Scientist: The target is a glutathione S-transferase C-terminal domain-containing protein from Gammaproteobacteria: MAFSQTDPNNYLHSQSANALPEMLAMITQFDTEFKGLLERYRCAKRYHEPTLTTDRQACEQYISKLELRLIQHQYLISNHPSLADLALMPFIRQFARVERQWYLQAPYPKLRQWLNHYLQSKMFTKVMAQYPLWLETKQDYIFGHGQ
The starting antibody Fv, numbered sequentially along each chain, is: VH: QVQLPESGPRLVKPSETLSLTCSVSGESISGSDYFWTWIRQHPGKGLEWIGNIHSSGRAIYSPSLKTRLTISIDTSKNQFYLRLNSATAADTAVYYCARDVFYDVSTFVIFLGMDVWGQGTTVTVSS VL: DIVMTQSPLSLPVTPGEPASISCRSSQSLLLLNGSSGLDWYLQKPGQSPQLLIYLASNRASGVPDRFSGSGSGTYFTLKISRVEAEDVGVYYCMQNFNMRPTFGQGTKVEIK

Folding the sequences together gives this model.
């Protein structure tokens, strides 16, 4: 309720009954499932484990789903930015840095365009300042302390 | 009965643009669970995926052709298109359109294969 | 890209006998649900390709039960239990693991 009155860009998609539950389900799935897979992949690269490709491929199952969403519309939920885009960006940024050269050639061109948009945007910094308490709570749930 | 006839010029001069149309009949191209796909086959060679497009208008291209390739869709005409700029003899091939079916499972996507193919059209690039 | 390697590249057969084609991928095709993103296609002489098998082991609609697919991960097999004359053509495996599918080189099946 109060967020929709202070949400001028409609990140919650308050006019769609299914949008917020879908956003929260996606964010929860990444925090509870993808986060562990990503940490395995990062550790495999760091310590030169023979499982590197397999650990990456487990992440790629989730990455392919995001690519499919971005093939269907410009942002993760719709053609407009949402809370899902803001919340998932840190996970994808970390993924993209593990094997940078592979990522640049990987079959996820829409995801690369999407991530580059947010990494180069000064508006992301302004949005975080505009919604500090609500977004910090959601990012702390996802990342532990909002970083 | 879904059918995917390909059409366009069968002879293209070098440096010109190779342009093909895939006409979808028997169903709407606007279905959300399909990638509308272009495949080619060089003389005496195997199959090569070159790109696809979703009814959203968003396309993915083979890296080897990306700089010359455009795939587009017109949902009002129930058609999708291939344009390959700066054609050379190496682009001589049979070109197929196909429908690739995907299934959205809550955690990930599964591809169920290219279940409908066009009959193919031979394009020759020569002077 | 994921490289798909078929063996053999040429397979002469006698009608009524079994045939087997293998396909190996440079990376695992295993999906989180335990299936593998691997298709088999048949291109009969003068025709466009047709889907035979998807997800490594599922027959496409209308495909005779003499065709079967098996395998997981990086190694896959297409079997024809009793070859018929109409089964001649080029068989392709294709990985459908990610958004950039790739084909094997093809196996030409022909009557001895």
């Amino acid at each position: 309720m109060a967020f929709s009155q202070t949400d001028p860009n409609n990140y919650l998609h308050s006019q769609s009954a299914n949008a917020l539950p879908e956003m929260l389900a996606m964010i929860t799935q990444f925090d509870t499932e993808f986060k562990g897979l990503l940490e395995r992949y990062r550790c495999a690269k760091r310590y030169h484990e023979p499982t590197l490709t397999t650990d990456r491929q487990a992440c790629e199952q989730y990455i392919s789903k995001l690519e499919l969403r971005l093939i269907q519309h410009q942002y993760l939920i719709s053609n407009h930015p949402s809370l899902a885009d803001l919340a998932l960006m840190p996970f994808i940024r970390q993924f993209a840095r593990v094997e940078r050269q592979w990522y640049l050639q990987a079959p996820y061109p829409k995801l690369r365009q999407w991530l580059n948009h947010y990494l180069q945007s000064k508006m992301f910094t302004k949005v975080m300042a505009q919604y500090p308490l609500w977004l910090e709570t959601k990012q702390d749930y996802i990342f532990g302390h909002g970083q | 009965q879904v059918q995917l006839p390909e059409s366009g010029p069968r002879l293209v001069k070098p440096s010109e643009t190779l342009s093909l149309t895939c006409s979808v009949s028997g169903e709407s191209i606007s279905g959300s669970d399909y990638f509308w796909t272009w495949i080619r086959q060089h003389p005496g060679k195997g199959l090569e995926w070159i790109g696809n497009i979703h009814s959203s208008g968003r396309a993915i291209y083979s890296p080897s052709l990306k700089t010359r390739l455009t795939i587009s869709i017109d949902t009002s005409k129930n058609q999708f298109y291939l344009r390959l700029n700066s054609a050379t003899a190496a682009d001589t091939a049979v070109y197929y359109c196909a429908r690739d079916v995907f299934y959205d499972v809550s955690t990930f996507v599964i591809f169920l294969g290219m279940d409908v193919w066009g009959q193919g059209t031979t394009v020759t690039v020569s002077s | 890209d994921i490289v798909m390697t078929q063996s053999p590249l040429s397979l002469p057969v006698t009608p009524g006998e079994p045939a087997s084609i293998s396909c190996r991928s440079s990376q695992s095709l295993l999906l989180l649900n335990g299936s593998s993103g691997l298709d088999w296609y048949l291109q009969k002489p003068g025709q466009s390709p047709q889907l035979l098998i998807y997800l490594a082991s599922n027959r496409a609609s209308g495909v005779p039960d003499r065709f079967s697919g098996s395998g997981s991960g990086t190694y896959f097999t297409l079997k024809i239990s009793r070859v018929e004359a109409e089964d001649v053509g080029v068989y392709y495996c294709m990985q459908n693991f990610n958004m950039r599918p790739t084909f094997g080189q093809g196996t030409k099946v022909e009557i001895k």

Colleague: Every structure and outcome here comes from a computational prediction, with nothing measured in a lab.

Scientist: After VH D104Y/T107H and VL M99L, how well is this binder predicted to bind?

Colleague: Far less well than before, in the prediction. In the starting CDR-H3, VH D104 forms a salt bridge with target K65, and VH T107 rests against target Y62. VL M99, in CDR-L3, lies across target S64, E67, L68 and P107. The variant has no reliable pose, so its contacts are unknown. Tyrosine gives up the charge that pairs with K65, a plausible cost, but any of the three mutations could be responsible.

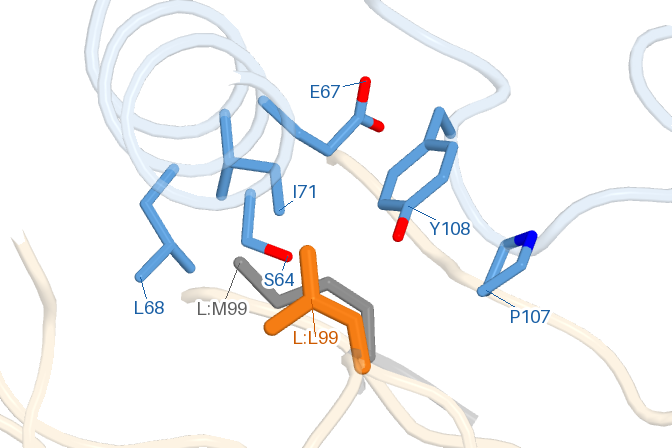
VL M99L near target S64, E67, L68 and P107, with the old side chain gray, the new one orange and target residues blue. Throughout, dashed lines are the polar contacts of just the one model drawn; the text goes by what most predictions agree on, which may be fewer bonds.

Scientist: In the model, does VH S106Q with VL L31W/N98W tighten or loosen the complex?

Colleague: It loosens the modelled complex greatly. Originally, the backbone of VH S106 in CDR-H3 hydrogen bonds to target K65, VL L31 in CDR-L1 grazes target Q61, and VL N98 in CDR-L3 sits against target P107. All three replacements are larger, so crowding is possible, but the prediction cannot place the variant well enough to show it.

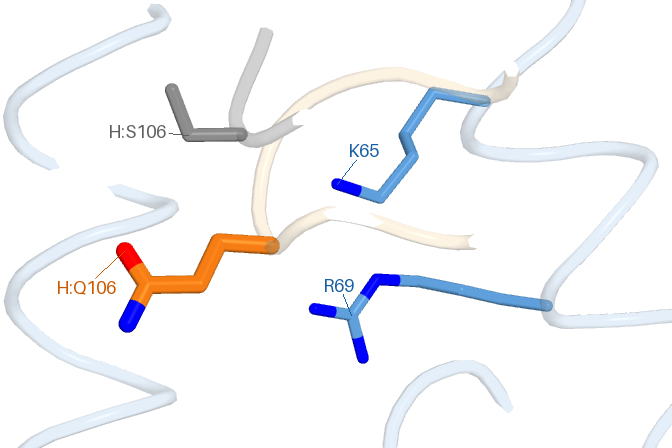
VH S106Q near target K65 and R69, with the variant laid onto the earlier design's pose.

Scientist: Would swapping the best design so far for the VH D104P and VL L31E variant improve our hit?

Colleague: No, it is a large predicted setback, with no dependable docking. Proline cannot make the salt bridge from VH D104 to target K65, and it restricts the CDR-H3 backbone. Glutamate puts a charge where VL L31 brushes target Q61. Either could matter.

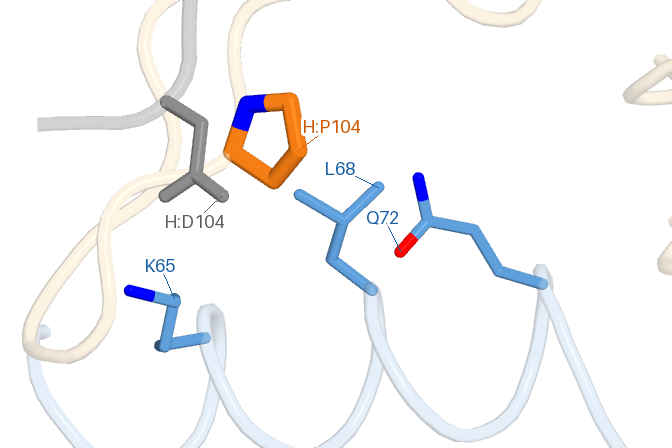
VH D104P near target K65, L68 and Q72, with the variant laid onto the earlier design's pose.

Scientist: Is the VL F97V/R100K variant predicted to be the better binder?

Colleague: No, it is predicted to be far worse. Both positions are in CDR-L3. VL F97 lies against target Q57 and Q61. VL R100 packs against target P107 and hydrogen bonds to the backbone of target Q105 and A106, despite the like charge of target R112 nearby. No convincing pose emerges for the variant. Valine offers less surface than the ring, and lysine lacks arginine's broad hydrogen-bonding group, so both may weaken the fit.

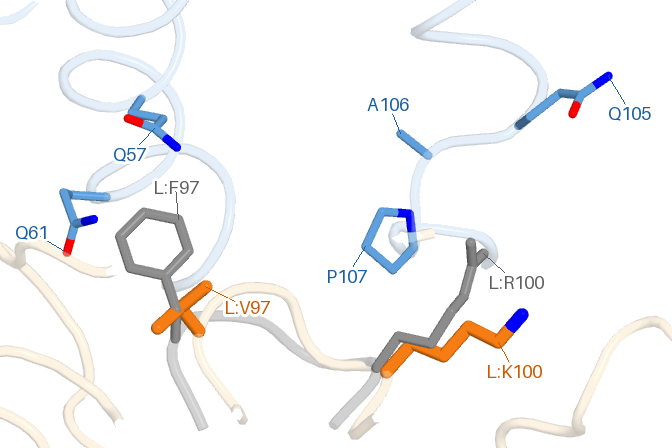
VL F97V/R100K with target Q57, Q61, Q105, A106 and P107.

Scientist: Could VL L31A alone boost predicted binding?

Colleague: No, it is expected to reduce binding sharply, and the complex no longer settles into a trustworthy pose. The slight contact of VL L31 with target Q61 doesn't explain so large an effect. Perhaps the leucine supports the shape of CDR-L1, whose neighboring VL L32 contacts the target more closely. That also makes L31 a suspect in the earlier steps that replace it.

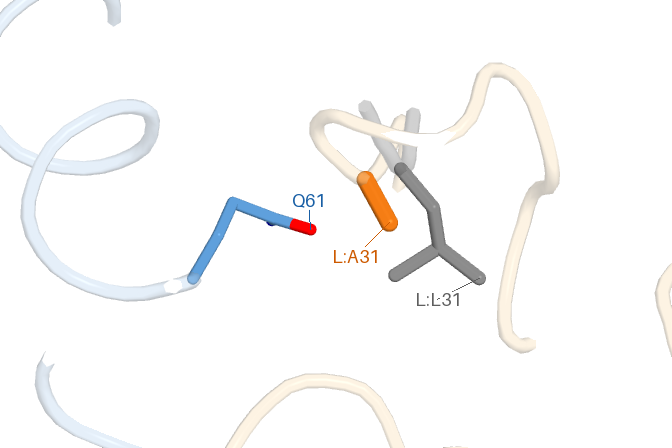
VL L31A near target Q61, with the variant laid onto the earlier design's pose.

Scientist: How well does the binder do with VL S28N?

Colleague: It is predicted to bind less well than before. This CDR-L1 position hydrogen bonds to target Q57 through its backbone, and asparagine keeps that bond. The losses are elsewhere: VL Q27 no longer packs against target T53, nor VL M99 against target S64. The larger side chain may shift how the light chain sits.

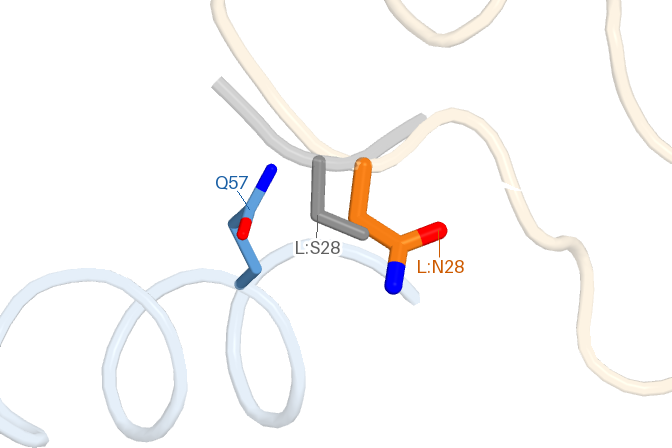
VL S28N beside target Q57.

Scientist: Does VH S106I with VL L31F/L32G tighten or loosen the modelled complex?

Colleague: It loosens it greatly in the prediction, leaving no credible pose. VL L32 normally nestles against target Q61 and Y62, with a backbone hydrogen bond to Q61, and glycine removes the side chain that does the packing. The variant also replaces the sensitive VL L31 and puts a branched residue at VH 106, by target K65, so the cause is unresolved.

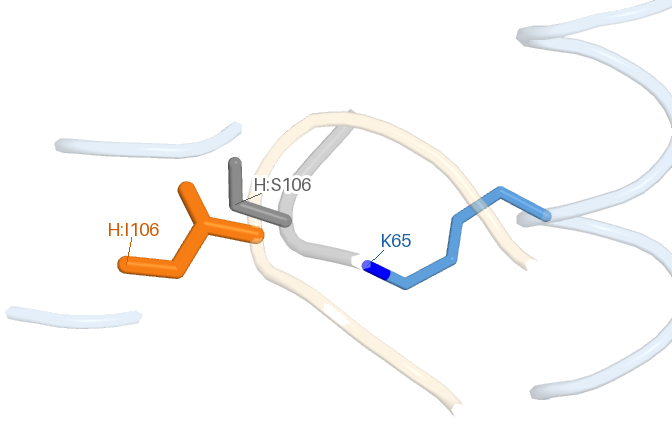
VH S106I near target K65, with the variant laid onto the earlier design's pose.

Scientist: Would switching to VH S106P and VL M99F improve our hit?

Colleague: Yes, it is a predicted improvement, and both mutations carry forward. VL F99 keeps methionine's contacts with target S64, E67 and L68, and trades target P107 for I71 and Y108. An aromatic ring plausibly covers this largely hydrophobic patch better. VH P106 loses serine's backbone bond to target K65 and only skims K65 and Q29, though it may stiffen the loop usefully. VH R58 also loses its close like-charge approach to target K110. Neither mutation can be credited alone.

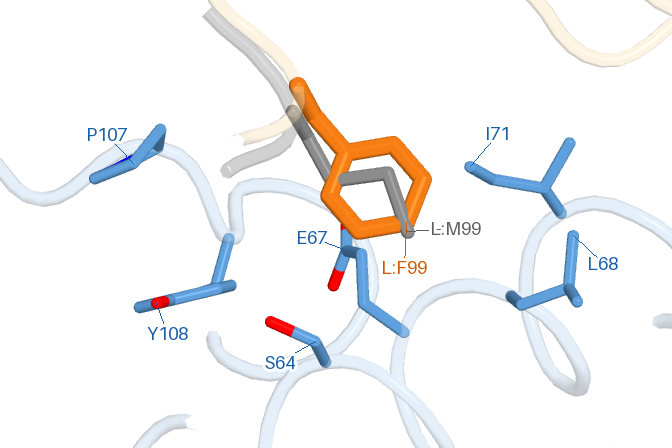
VL M99F among target S64, E67, L68, I71, P107 and Y108.

Scientist: Is adding VH H54K/I60W/P106Y predicted to give a better binder?

Colleague: No, a far worse one is predicted, without a reliable pose. In CDR-H2, VH H54 packs against target I71 and Q72, and VH I60 against target I71 and P109. Lysine brings a charge to that hydrophobic contact, tryptophan may not fit, and tyrosine removes proline's constraint on CDR-H3. These are possibilities the step cannot separate.

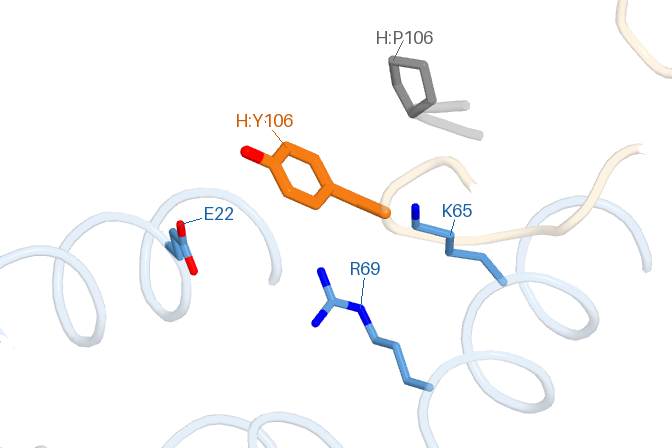
VH P106Y near target E22, K65 and R69, with the variant laid onto the earlier design's pose.

Scientist: Could VH T107W/F108Y with VL N98V strengthen binding in the model?

Colleague: No, it is expected to weaken binding a great deal. In CDR-H3, VH W107 contacts target M26 and Q29, whereas threonine contacts target Y62. VH Y108 still meets target Q61, and VL V98 still meets target P107. The bulky tryptophan may disturb the loop, but retained contacts don't clear the other two mutations.

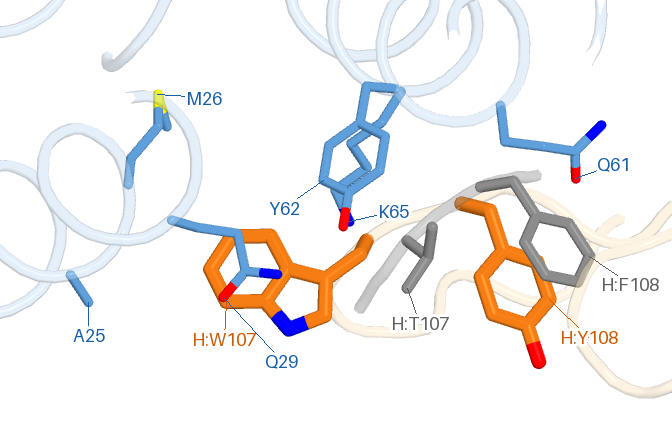
VH T107W/F108Y with target M26, Q29, Q61, Y62 and K65.

Scientist: After VH F108W alone, how well is it expected to bind?

Colleague: The prediction puts it about level with the best design so far, so phenylalanine stays. VH F108 packs against target Q61, while tryptophan only lightly touches Q61 and K65. VH R58 also stops packing against target K110. The position seems to tolerate a larger ring without profiting from it.

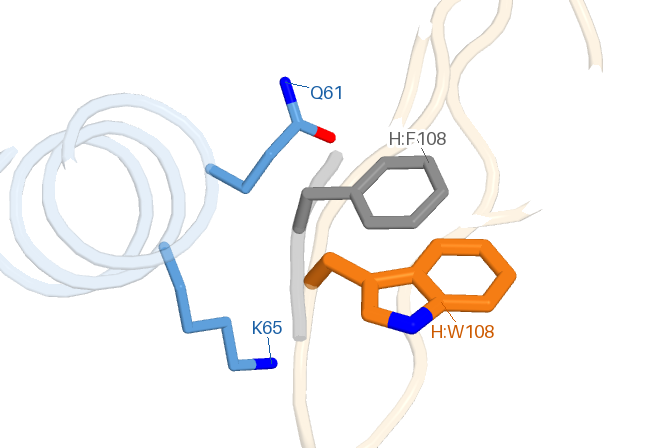
VH F108W near target Q61 and K65.

Scientist: In the model, does VH H54Y tighten or loosen the complex?

Colleague: It tightens the modelled complex, and it joins the best design so far. Tyrosine contacts the same target I71 and Q72 as histidine, and nearby VH R58 gains packing against target L70. The larger ring probably covers this end of the target helix more fully. As a single mutation, it can take the credit.

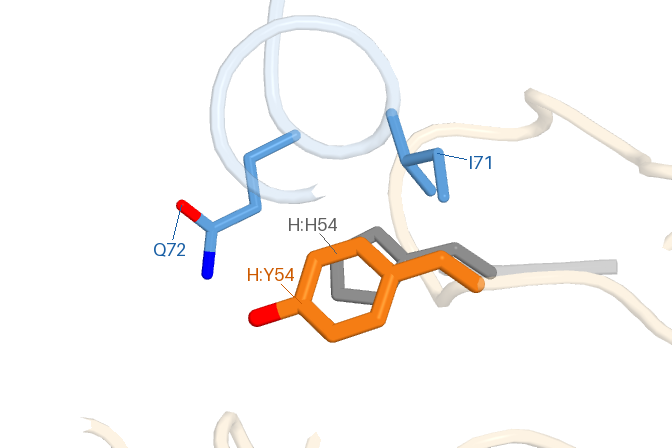
VH H54Y against target I71 and Q72.

Scientist: Would moving to VH A59M and VL F97L improve our hit?

Colleague: No, that is a large predicted setback. VH 59, in CDR-H2, keeps its backbone hydrogen bond to target K110. VL L97 hardly reaches target Q57, which phenylalanine packs against. Elsewhere, VH R58 loses its packing with target L70, VH T107 with target Y62, and VL Q27 with target T53. Along with the valine variant, this suggests the VL F97 ring matters, though neither step changes it alone.

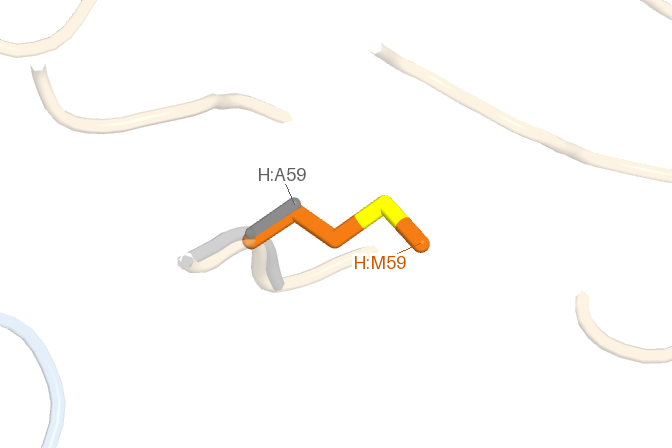
VH A59M, with no target residue close enough to be drawn.

Scientist: Is VH D100L/D104E with VL S28G predicted to be the better binder?

Colleague: Yes, it is predicted to be better, and all three carry forward. Like aspartate, VH E104 pairs with target K65 and packs against L68, but it adds a hydrogen bond to target Q72, plausibly through its longer reach. VH 100, in CDR-H3, has no persistent target contact before or after. VL G28 keeps the backbone bond to target Q57.

Around them, VH I60 gains contact with target E67, the VH P106 backbone bonds to target R69, and VH T107 moves from target Y62 to Q29. VH R58 loses its packing with target L70, and VH F108 with target Q61. The gain belongs to the combination.

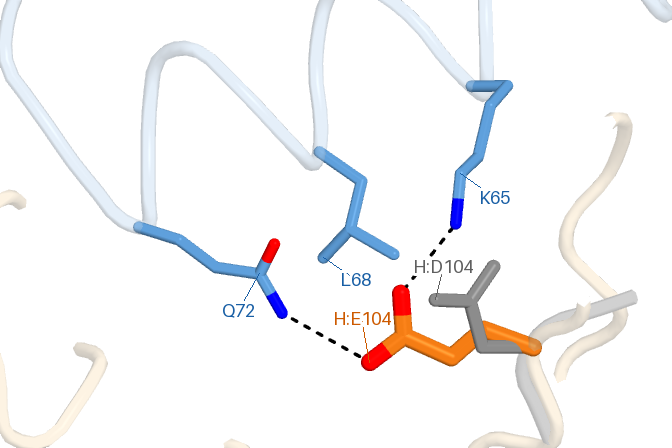
VH D104E with target K65, L68 and Q72.

Scientist: Which design is best overall?

Colleague: The one carrying VH H54Y/D100L/D104E/S106P and VL S28G/M99F. It is predicted to bind far better than the start, with a confidently modelled interface: VH: QVQLPESGPRLVKPSETLSLTCSVSGESISGSDYFWTWIRQHPGKGLEWIGNIYSSGRAIYSPSLKTRLTISIDTSKNQFYLRLNSATAADTAVYYCARLVFYEVPTFVIFLGMDVWGQGTTVTVSS VL: DIVMTQSPLSLPVTPGEPASISCRSSQGLLLLNGSSGLDWYLQKPGQSPQLLIYLASNRASGVPDRFSGSGSGTYFTLKISRVEAEDVGVYYCMQNFNFRPTFGQGTKVEIK

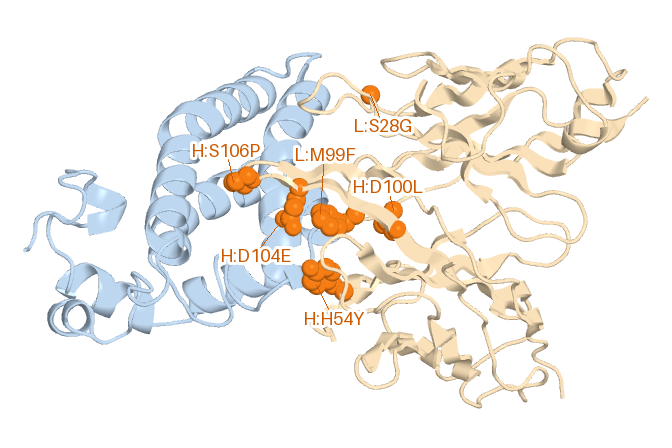
The whole final complex, with the target pale blue, the binder pale orange and side chains that differ from the start as orange spheres.

Scientist: What does this target want from a binder?

Colleague: The predictions favor hydrophobic cover over target L68 and I71, supplied by aromatic VH F35, Y54 and F102 and VL F99, with aliphatic VH I60 and V109. They favor an acidic residue at VH 104 facing target K65, with glutamate also reaching Q72, and proline at VH 106 in the combination tested. VH S56 and R58 hydrogen bond to the target backbone at I71 and L70, as VL R100 does at Q105 and A106.

Along target Q57 to Y62, they favor keeping VL Q27, L32 and the F97 ring, with a small residue at VL 28. The clearest things to avoid are alanine at VL 31 and asparagine at VL 28. Removing the VH 104 charge, shrinking VL F97 or adding bulk at VH 106 or 107 also looks risky, though that evidence comes only from combined mutations.